# Minibinder design against a DUF1273 domain-containing protein

The target was a DUF1273 domain-containing protein from an Oscillospiraceae bacterium.

Target sequence: MNKKVCSFTGHRIIENPYEVKEKLKKVLKELIEDGYSEFYNGGAIGFDFLSAITVIELKKEYDIKLNLILPCKNQDIKWNNYNKKIYRYIIDNCDSLEYISEEYNNFCMHQRNRALCERCDLLVAYLKRNYGGTYYTVEYAKKTGKRLINIT

Starting binder sequence: VEEFIDAFDELSDEQKPLMPLVFIVMEQVRQLRSESDGDDDSAAELEREERRAERRARRVLRQ

The predicted pose of the binder on its target:
């Protein structure tokens, strides 16, 4: 692999979001200096939003790309106005965009999470619990030999 | 709340990156407060976080 690829996963609620943001930014700068240039994001509320905006910020200083793998085209249909605005901002500033499916179905979130793990060399996570979708995604990454950094 | 959303599209390219973090915090606080069942320490901490986020948003809008 000539390019190093990083994906994100994390919980929807971030206990100390300003502190987590600063820790994440430092980690991403170190990864960029180590040759990571492609960053994959799932477009979910929470850590996905936080990590996406951090990559967008860093794109001003570094030649890196934000790539989105979204579960479906109407993921945001029932979100409130803050989340819709953030989502639009992230989409408008990404370098590539793909959808798992046209419309929501019972499998698209899981398939999106699997794709994030499969595309990357390293997974950056915000994991606080040993259950749930983020936990499952991290365990899948470990089982498939991906590097892991957990932002704590 | 709606005032910050409406103002976002008019922000400069330098100012726009500052608001999404504030929006993330505001929305998270609103959700946690609506789910709170009377924990006074949690409510006070959430109010402080909300006021901090509002001050930051107003600073961005006045630039």

All structures and effects described here were predicted by computation and remain unverified by experiment.

## Variant 1

With Pro17Asn and Glu27Gly, both in helix 2, the binder's predicted hold on the target tightened greatly. Asn17 hydrogen-bonded to target Lys60, which proline had only grazed. Gly27 bonded to target Asn80 through its backbone, whereas glutamate had both bonded there and rested against target Tyr82. Removing that side chain may have let the helix sit closer, although neither substitution was tested alone. This variant became the reference.

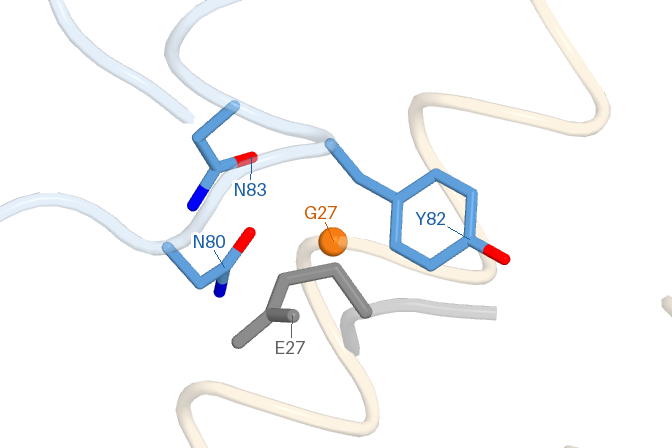
Glu27Gly beside target Asn80, Tyr82 and Asn83, with the old side chain gray, the new one orange and target residues blue. Dashes in these pictures mark polar contacts in a single prediction; the text follows the consensus of the predictions, so the two can differ.

## Variant 2

What happened to predicted binding with Asp9Ser, Met26Pro, Gly27Arg and Leu32Met was that it fell sharply. No reliable complex emerged, so explanations were tentative. Serine could not replace the salt bridge from binder Asp9 to target Lys85, proline may have distorted helix 2, and arginine added bulk beside target Asn80.

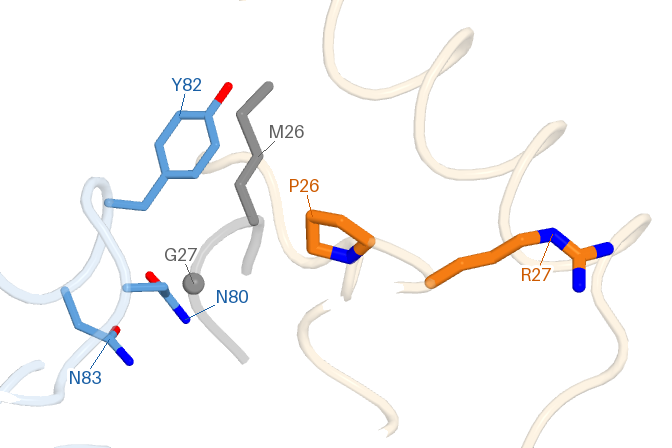
Met26Pro and Gly27Arg, overlaid on the reference pose, near target Asn80, Tyr82 and Asn83.

## Variant 3

Once Gln28Tyr and Leu32Met were introduced into helix 2, binding was expected to decrease relative to the reference. Tyr28 preserved glutamine's hydrogen bond to the backbone of target Ile14 but lost its packing against Ile13 and Ile14. Met32 met target Ile13 as leucine had, making a poorly fitting ring at position 28 the likelier cause.

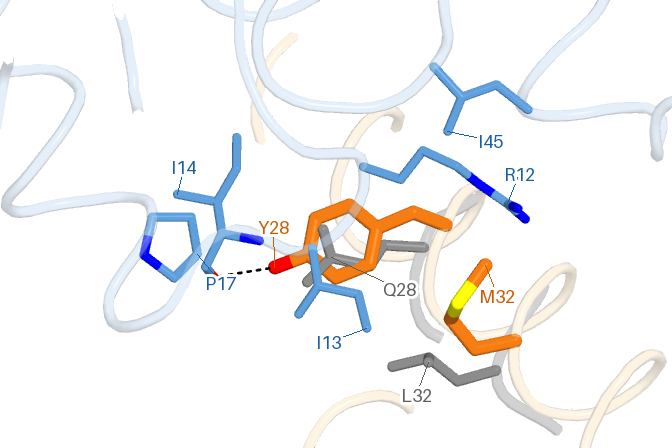
Gln28Tyr and Leu32Met near target Ile13, Ile14 and Pro17.

## Variant 4

For Phe23Trp and Gln31Leu in helix 2, the computed verdict was a large loss. Trp23 kept phenylalanine's contacts with target Tyr82, Lys85 and Ile86 and also reached Tyr89, while position 31 remained peripheral. However, binder Phe8 lost target Lys85 and Ile86, and the Asp9 salt bridge broke, suggesting that the larger ring displaced helix 1.

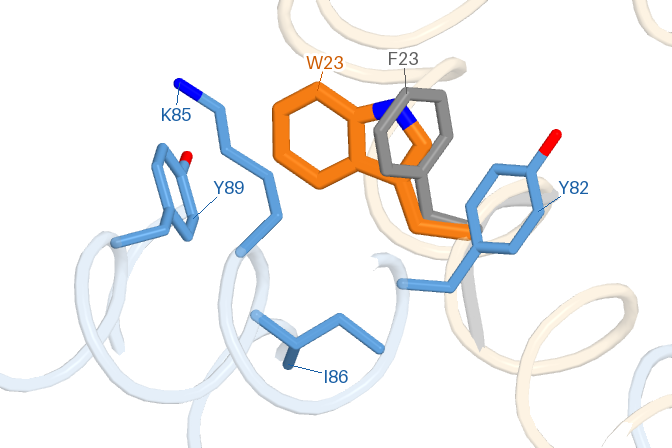
Phe23Trp among target Tyr82, Lys85, Ile86 and Tyr89.

## Variant 5

Val22Leu with Gln31Leu was likely neutral for binding, and the reference was kept. The longer Leu22 lay against target Tyr18, which valine had scarcely reached, but binder Arg56 lost its hydrogen bond to that tyrosine. Leu31 again only brushed the target. Its apparent harmlessness here pointed to Trp23 as the main liability in variant 4.

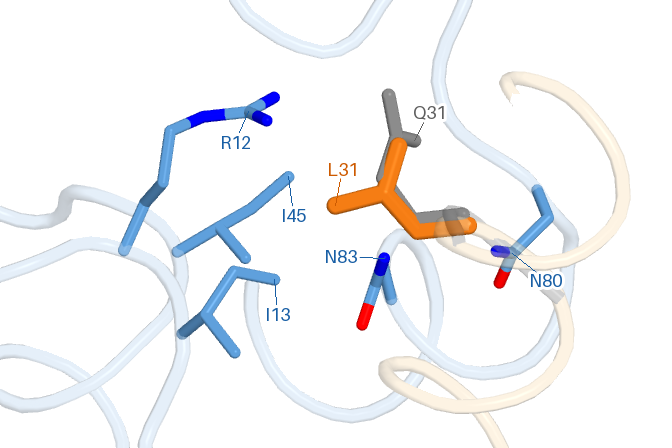
Gln31Leu near target Arg12, Ile13, Ile45 and Asn80.

## Variant 6

With Phe4Ile, Pro20Asn, Val25Trp and Gly27Thr, the modelled hold loosened greatly. Ile4 gave up a faint helix 1 contact with target Tyr82. In helix 2, Asn20 kept target Ile53 but lost Tyr89, and Trp25 kept target Tyr18 but lost Pro17. Thr27 exchanged the bond to target Asn80 for one to Asn83. Polar or bulky replacements plausibly fitted the nonpolar patches less well.

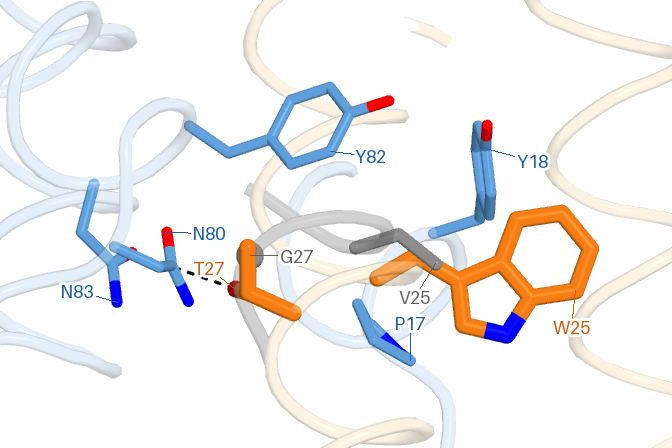
Gly27Thr and Val25Trp with target Pro17, Tyr18, Asn80, Tyr82 and Asn83.

## Variant 7

Under Gln28Val and Arg30Gln, both in helix 2, predicted binding went down steeply. Val28 lost the packing against target Ile13 and Ile14, and its short, nonpolar side chain could not hydrogen-bond to the Ile14 backbone. Gln30 retained target Tyr82 but lost Asn80. As in variant 3, glutamine's reach and amide appeared hard to replace at position 28.

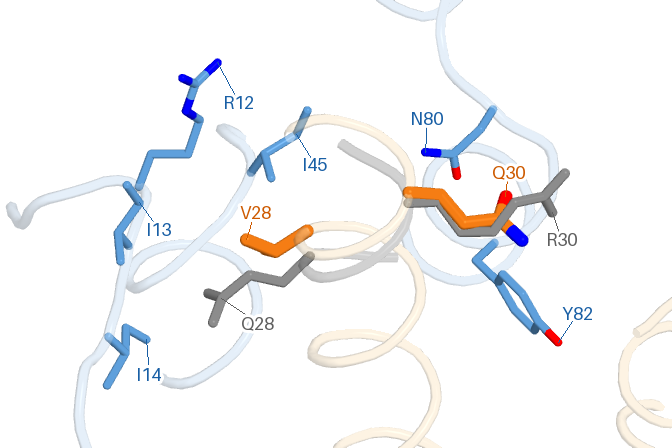
Gln28Val and Arg30Gln near target Ile13, Ile14, Asn80 and Tyr82.

## Variant 8

Once Ile5Val, Val22Tyr, Phe23Asn and Met26Gln were combined, binding was expected to drop far below the reference. The binder could not be placed confidently. Its Ile5, Phe23 and Met26 had all rested on target Tyr82, so smaller or more polar replacements probably stripped away hydrophobic cover. The role of Tyr22, near target Tyr18, was unclear.

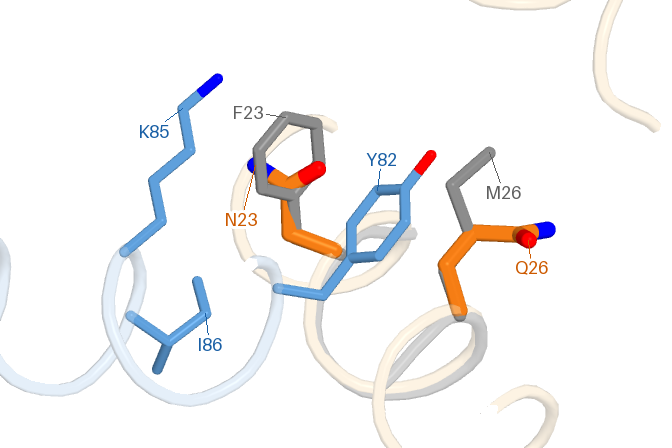
Phe23Asn and Met26Gln beside target Tyr82, Lys85 and Ile86.

## Variant 9

The predicted verdict on Gln28Phe and Gln31Ser in helix 2 was a heavy loss. The model found no dependable binding arrangement. Binder Gln31 had made only glancing contacts, so suspicion fell on Phe28, whose ring could not reproduce glutamine's hydrogen bond to the target Ile14 backbone.

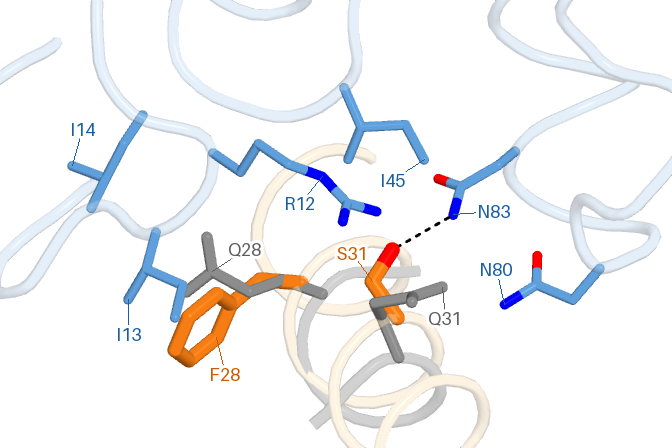
Gln28Phe and Gln31Ser near target Ile13, Ile14, Ile45 and Asn80.

## Variant 10

Glu2Leu, Asp9Tyr, Met26Leu and Gly27Ser were together likely to be highly detrimental to binding. Placement was again uncertain. Binder Glu2 had been marginal and Leu26 remained hydrophobic, whereas Tyr9 removed the charge paired with target Lys85 and Ser27 added a side chain near target Asn80. Variant 2 had also altered positions 9 and 27, but neither variant separated their effects.

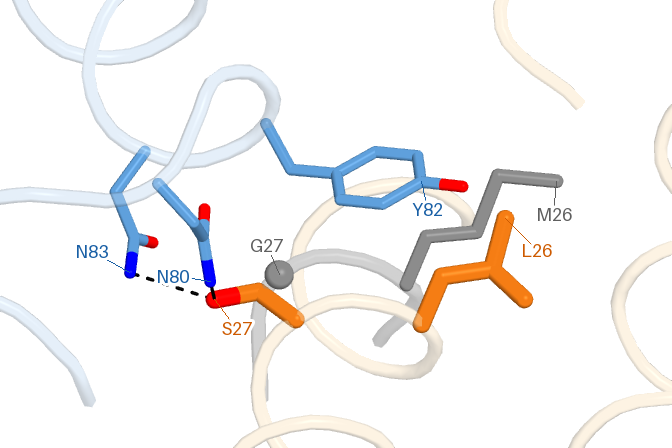
Gly27Ser and Met26Leu near target Asn80, Tyr82 and Asn83.

## Variant 11

With Val1Gln, Glu2Ser, Pro20Ala and Met26Leu, the predicted hold tightened. In the N-terminal loop, position 1 stayed free, while Ser2 hydrogen-bonded to target Tyr82 where glutamate had merely skimmed Asn81. Ala20 preserved the packing on target Ile53 and Tyr89, and Leu26 that on Tyr82. Binder Lys16 gained target Tyr89 and binder Ile24 gained Leu50, although Asn17 lost its bond to target Lys60. Alanine may have regularized helix 2, but no substitution could be credited individually. This variant became the reference.

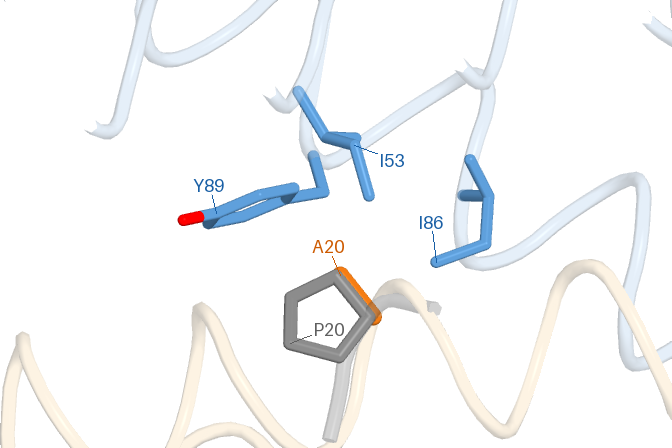
Pro20Ala beside target Ile53, Ile86 and Tyr89.

## Variant 12

What happened to computed binding with Ile5Val and Gln31Met was that it stayed about the same, leaving the reference in place. In helix 1, the shorter Val5 kept target Tyr82 but lost Asn81 and Lys85. Met31 reached the hydrophobic target Ile45, unlike glutamine. These changes may have offset each other or simply mattered little.

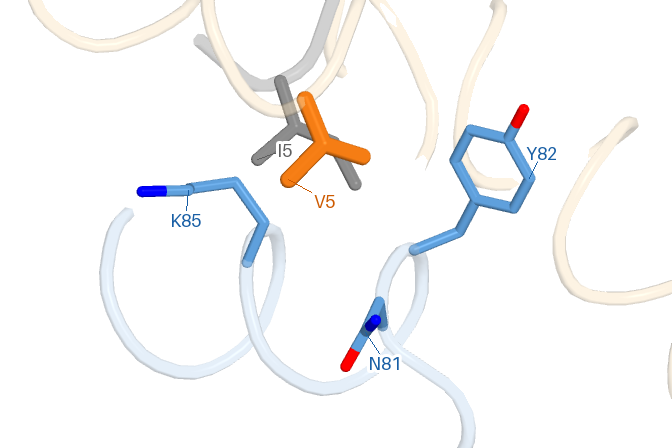
Ile5Val near target Asn81, Tyr82 and Lys85.

## Variant 13

Once Lys16Gln and Arg59Ala were introduced, binding was expected to stay level with the reference, which was retained. Gln16 in helix 2 lay against target Tyr89 as lysine had, suggesting that this contact needed no positive charge. Position 59 in helix 3 made no lasting contact in either form.

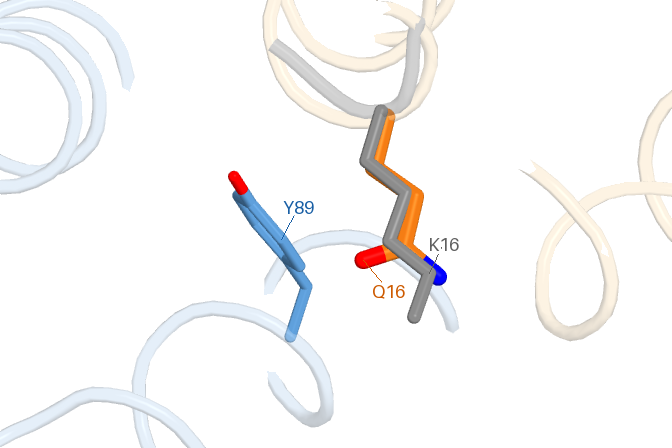
Lys16Gln beside target Tyr89.

## Variant 14

For Phe8Leu, Val25Met, Ala53Tyr and Arg56Leu, the modelled verdict was a loss. Leu8 still met target Lys85 and Tyr89, and Met25 still met target Pro17 and Tyr18. In helix 3, however, neither Tyr53 nor Leu56 engaged the target, whereas alanine had grazed Tyr18 and arginine had packed against it. That withdrawal, or the smaller surface of Leu8, could explain the decline.

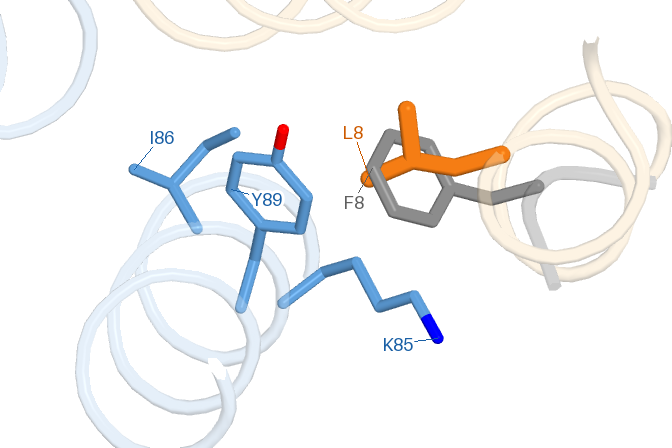
Phe8Leu near target Lys85, Ile86 and Tyr89.

## Variant 15

Phe8Asp, Asp13Thr, Leu26Lys and Leu32Phe were likely to be strongly detrimental to binding. Asp8 abandoned target Lys85 and Tyr89, and neighbouring binder Ile5 slipped off Asn81 and Tyr82. Thr13 touched target Glu57 and Lys60 without the former salt bridge, Lys26 stayed on target Tyr82, and Phe32 hardly reached target Ile13. Replacing a hydrophobic ring with a small charged group probably unseated helix 1.

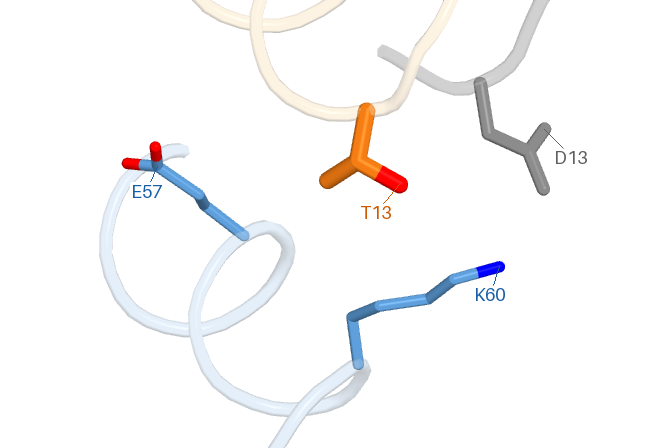
Asp13Thr near target Glu57 and Lys60.

## Variant 16

With Gly27Pro and Arg30Glu in helix 2, the predicted hold loosened. Pro27 packed against target Tyr82 and Asn83 but lost the backbone bond to Asn80, and Glu30 lost arginine's contact with target Tyr82. Proline lacks a backbone amide hydrogen and strains helices, although the shorter, oppositely charged Glu30 may also have contributed.

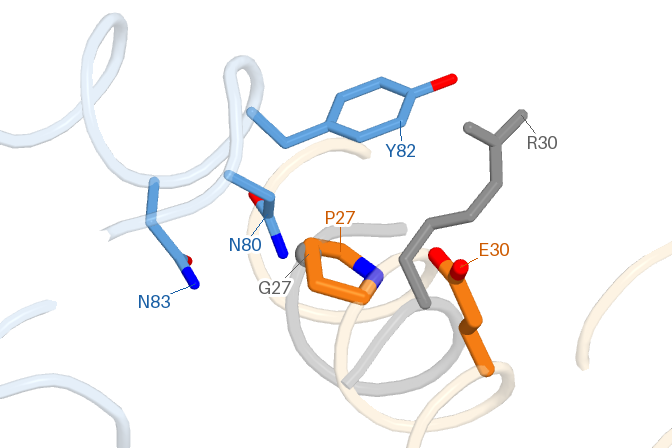
Gly27Pro and Arg30Glu near target Asn80, Tyr82 and Asn83.

## Variant 17

Under Asn17Tyr, Ala20Phe, Leu21Ile and Gly27Tyr, predicted binding went down markedly. No credible complex was obtained. In the reference, binder Asn17 had bonded to target Glu57, Ala20 had fitted against Ile53 and Tyr89, Leu21 against Tyr18 and Lys21, and Gly27 beside Asn80. Aromatic rings in place of small residues probably crowded this face of helix 2.

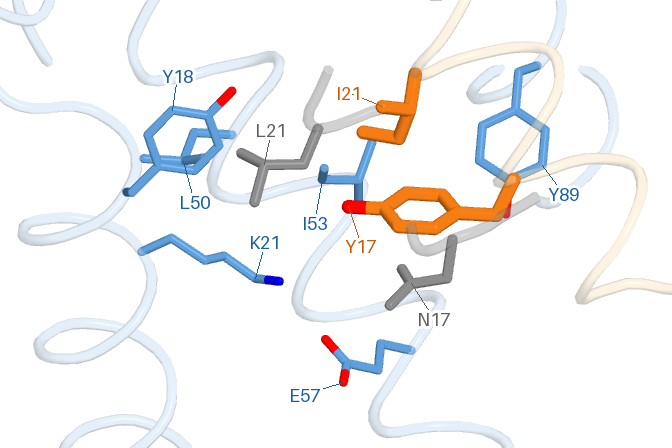
Asn17Tyr and Leu21Ile, overlaid on the reference pose, near target Tyr18, Lys21, Ile53 and Glu57.

## Variant 18

Once Asp13Pro, Lys16Gln, Leu21Arg and Gln31Met were combined in helix 2, binding was expected to stay level, and the reference was kept. Pro13 gave up the salt bridge to target Lys60, which therefore seemed dispensable. Arg21 left target Tyr18, packed on Lys21 and Ile53, and paired with target Glu22, perhaps offsetting repulsion from Lys21. Gln16 and Met31 again met target Tyr89 and Ile45, respectively.

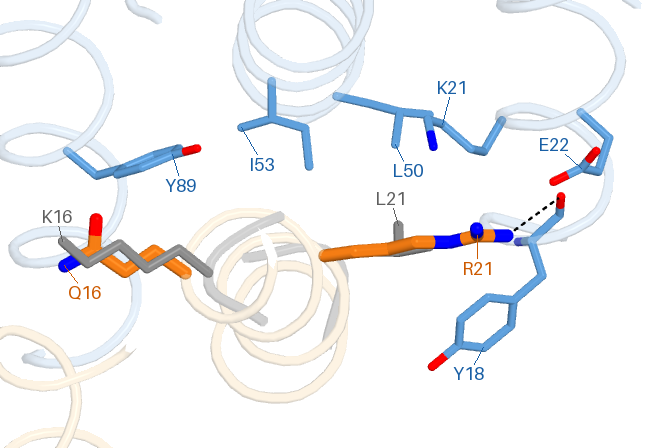
Leu21Arg and Lys16Gln near target Tyr18, Lys21, Glu22, Ile53 and Tyr89.

## The resulting design and the target's preferences

Variant 11 was the best design, with a confidently modelled interface and far better predicted binding than the start. It carried Val1Gln, Glu2Ser, Pro17Asn, Pro20Ala, Met26Leu and Glu27Gly.

Final binder sequence: QSEFIDAFDELSDEQKNLMALVFIVLGQVRQLRSESDGDDDSAAELEREERRAERRARRVLRQ

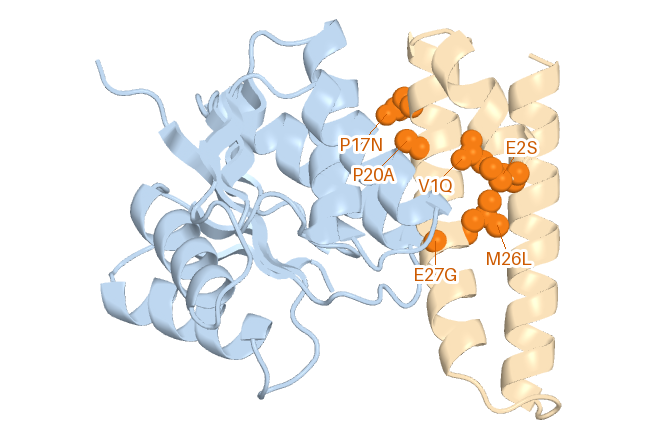
The final complex, with the target pale blue, the binder pale orange and side chains differing from the start as orange spheres.

Because substitutions were always combined, preferences at individual positions remained inferences. The predictions favored hydrophobic cover of target Tyr82, Lys85, Ile86 and Tyr89 by binder Ile5, Phe8, Phe23 and Leu26, with Asp9 pairing with target Lys85. Binder Ile24 covered target Phe49, Leu50 and Ile53, while Val25 and Arg56 met target Tyr18.

Along helix 2, they favored a small residue at position 20 and glycine at 27. Glutamine was preferred at 28, where it both packed against target Ile13 and Ile14 and bonded to the Ile14 backbone. Binder Ser2 and Asn17 added hydrogen bonds to target Tyr82 and Glu57, whereas binder positions 13, 16, 21, 22, 31 and 59 tolerated some change.

The predictions argued against aromatic bulk at binder positions 20, 27 and 28, tryptophan at 23, proline at 26 or 27, small polar residues at 8 or 23, and removal of the negative charge at 9.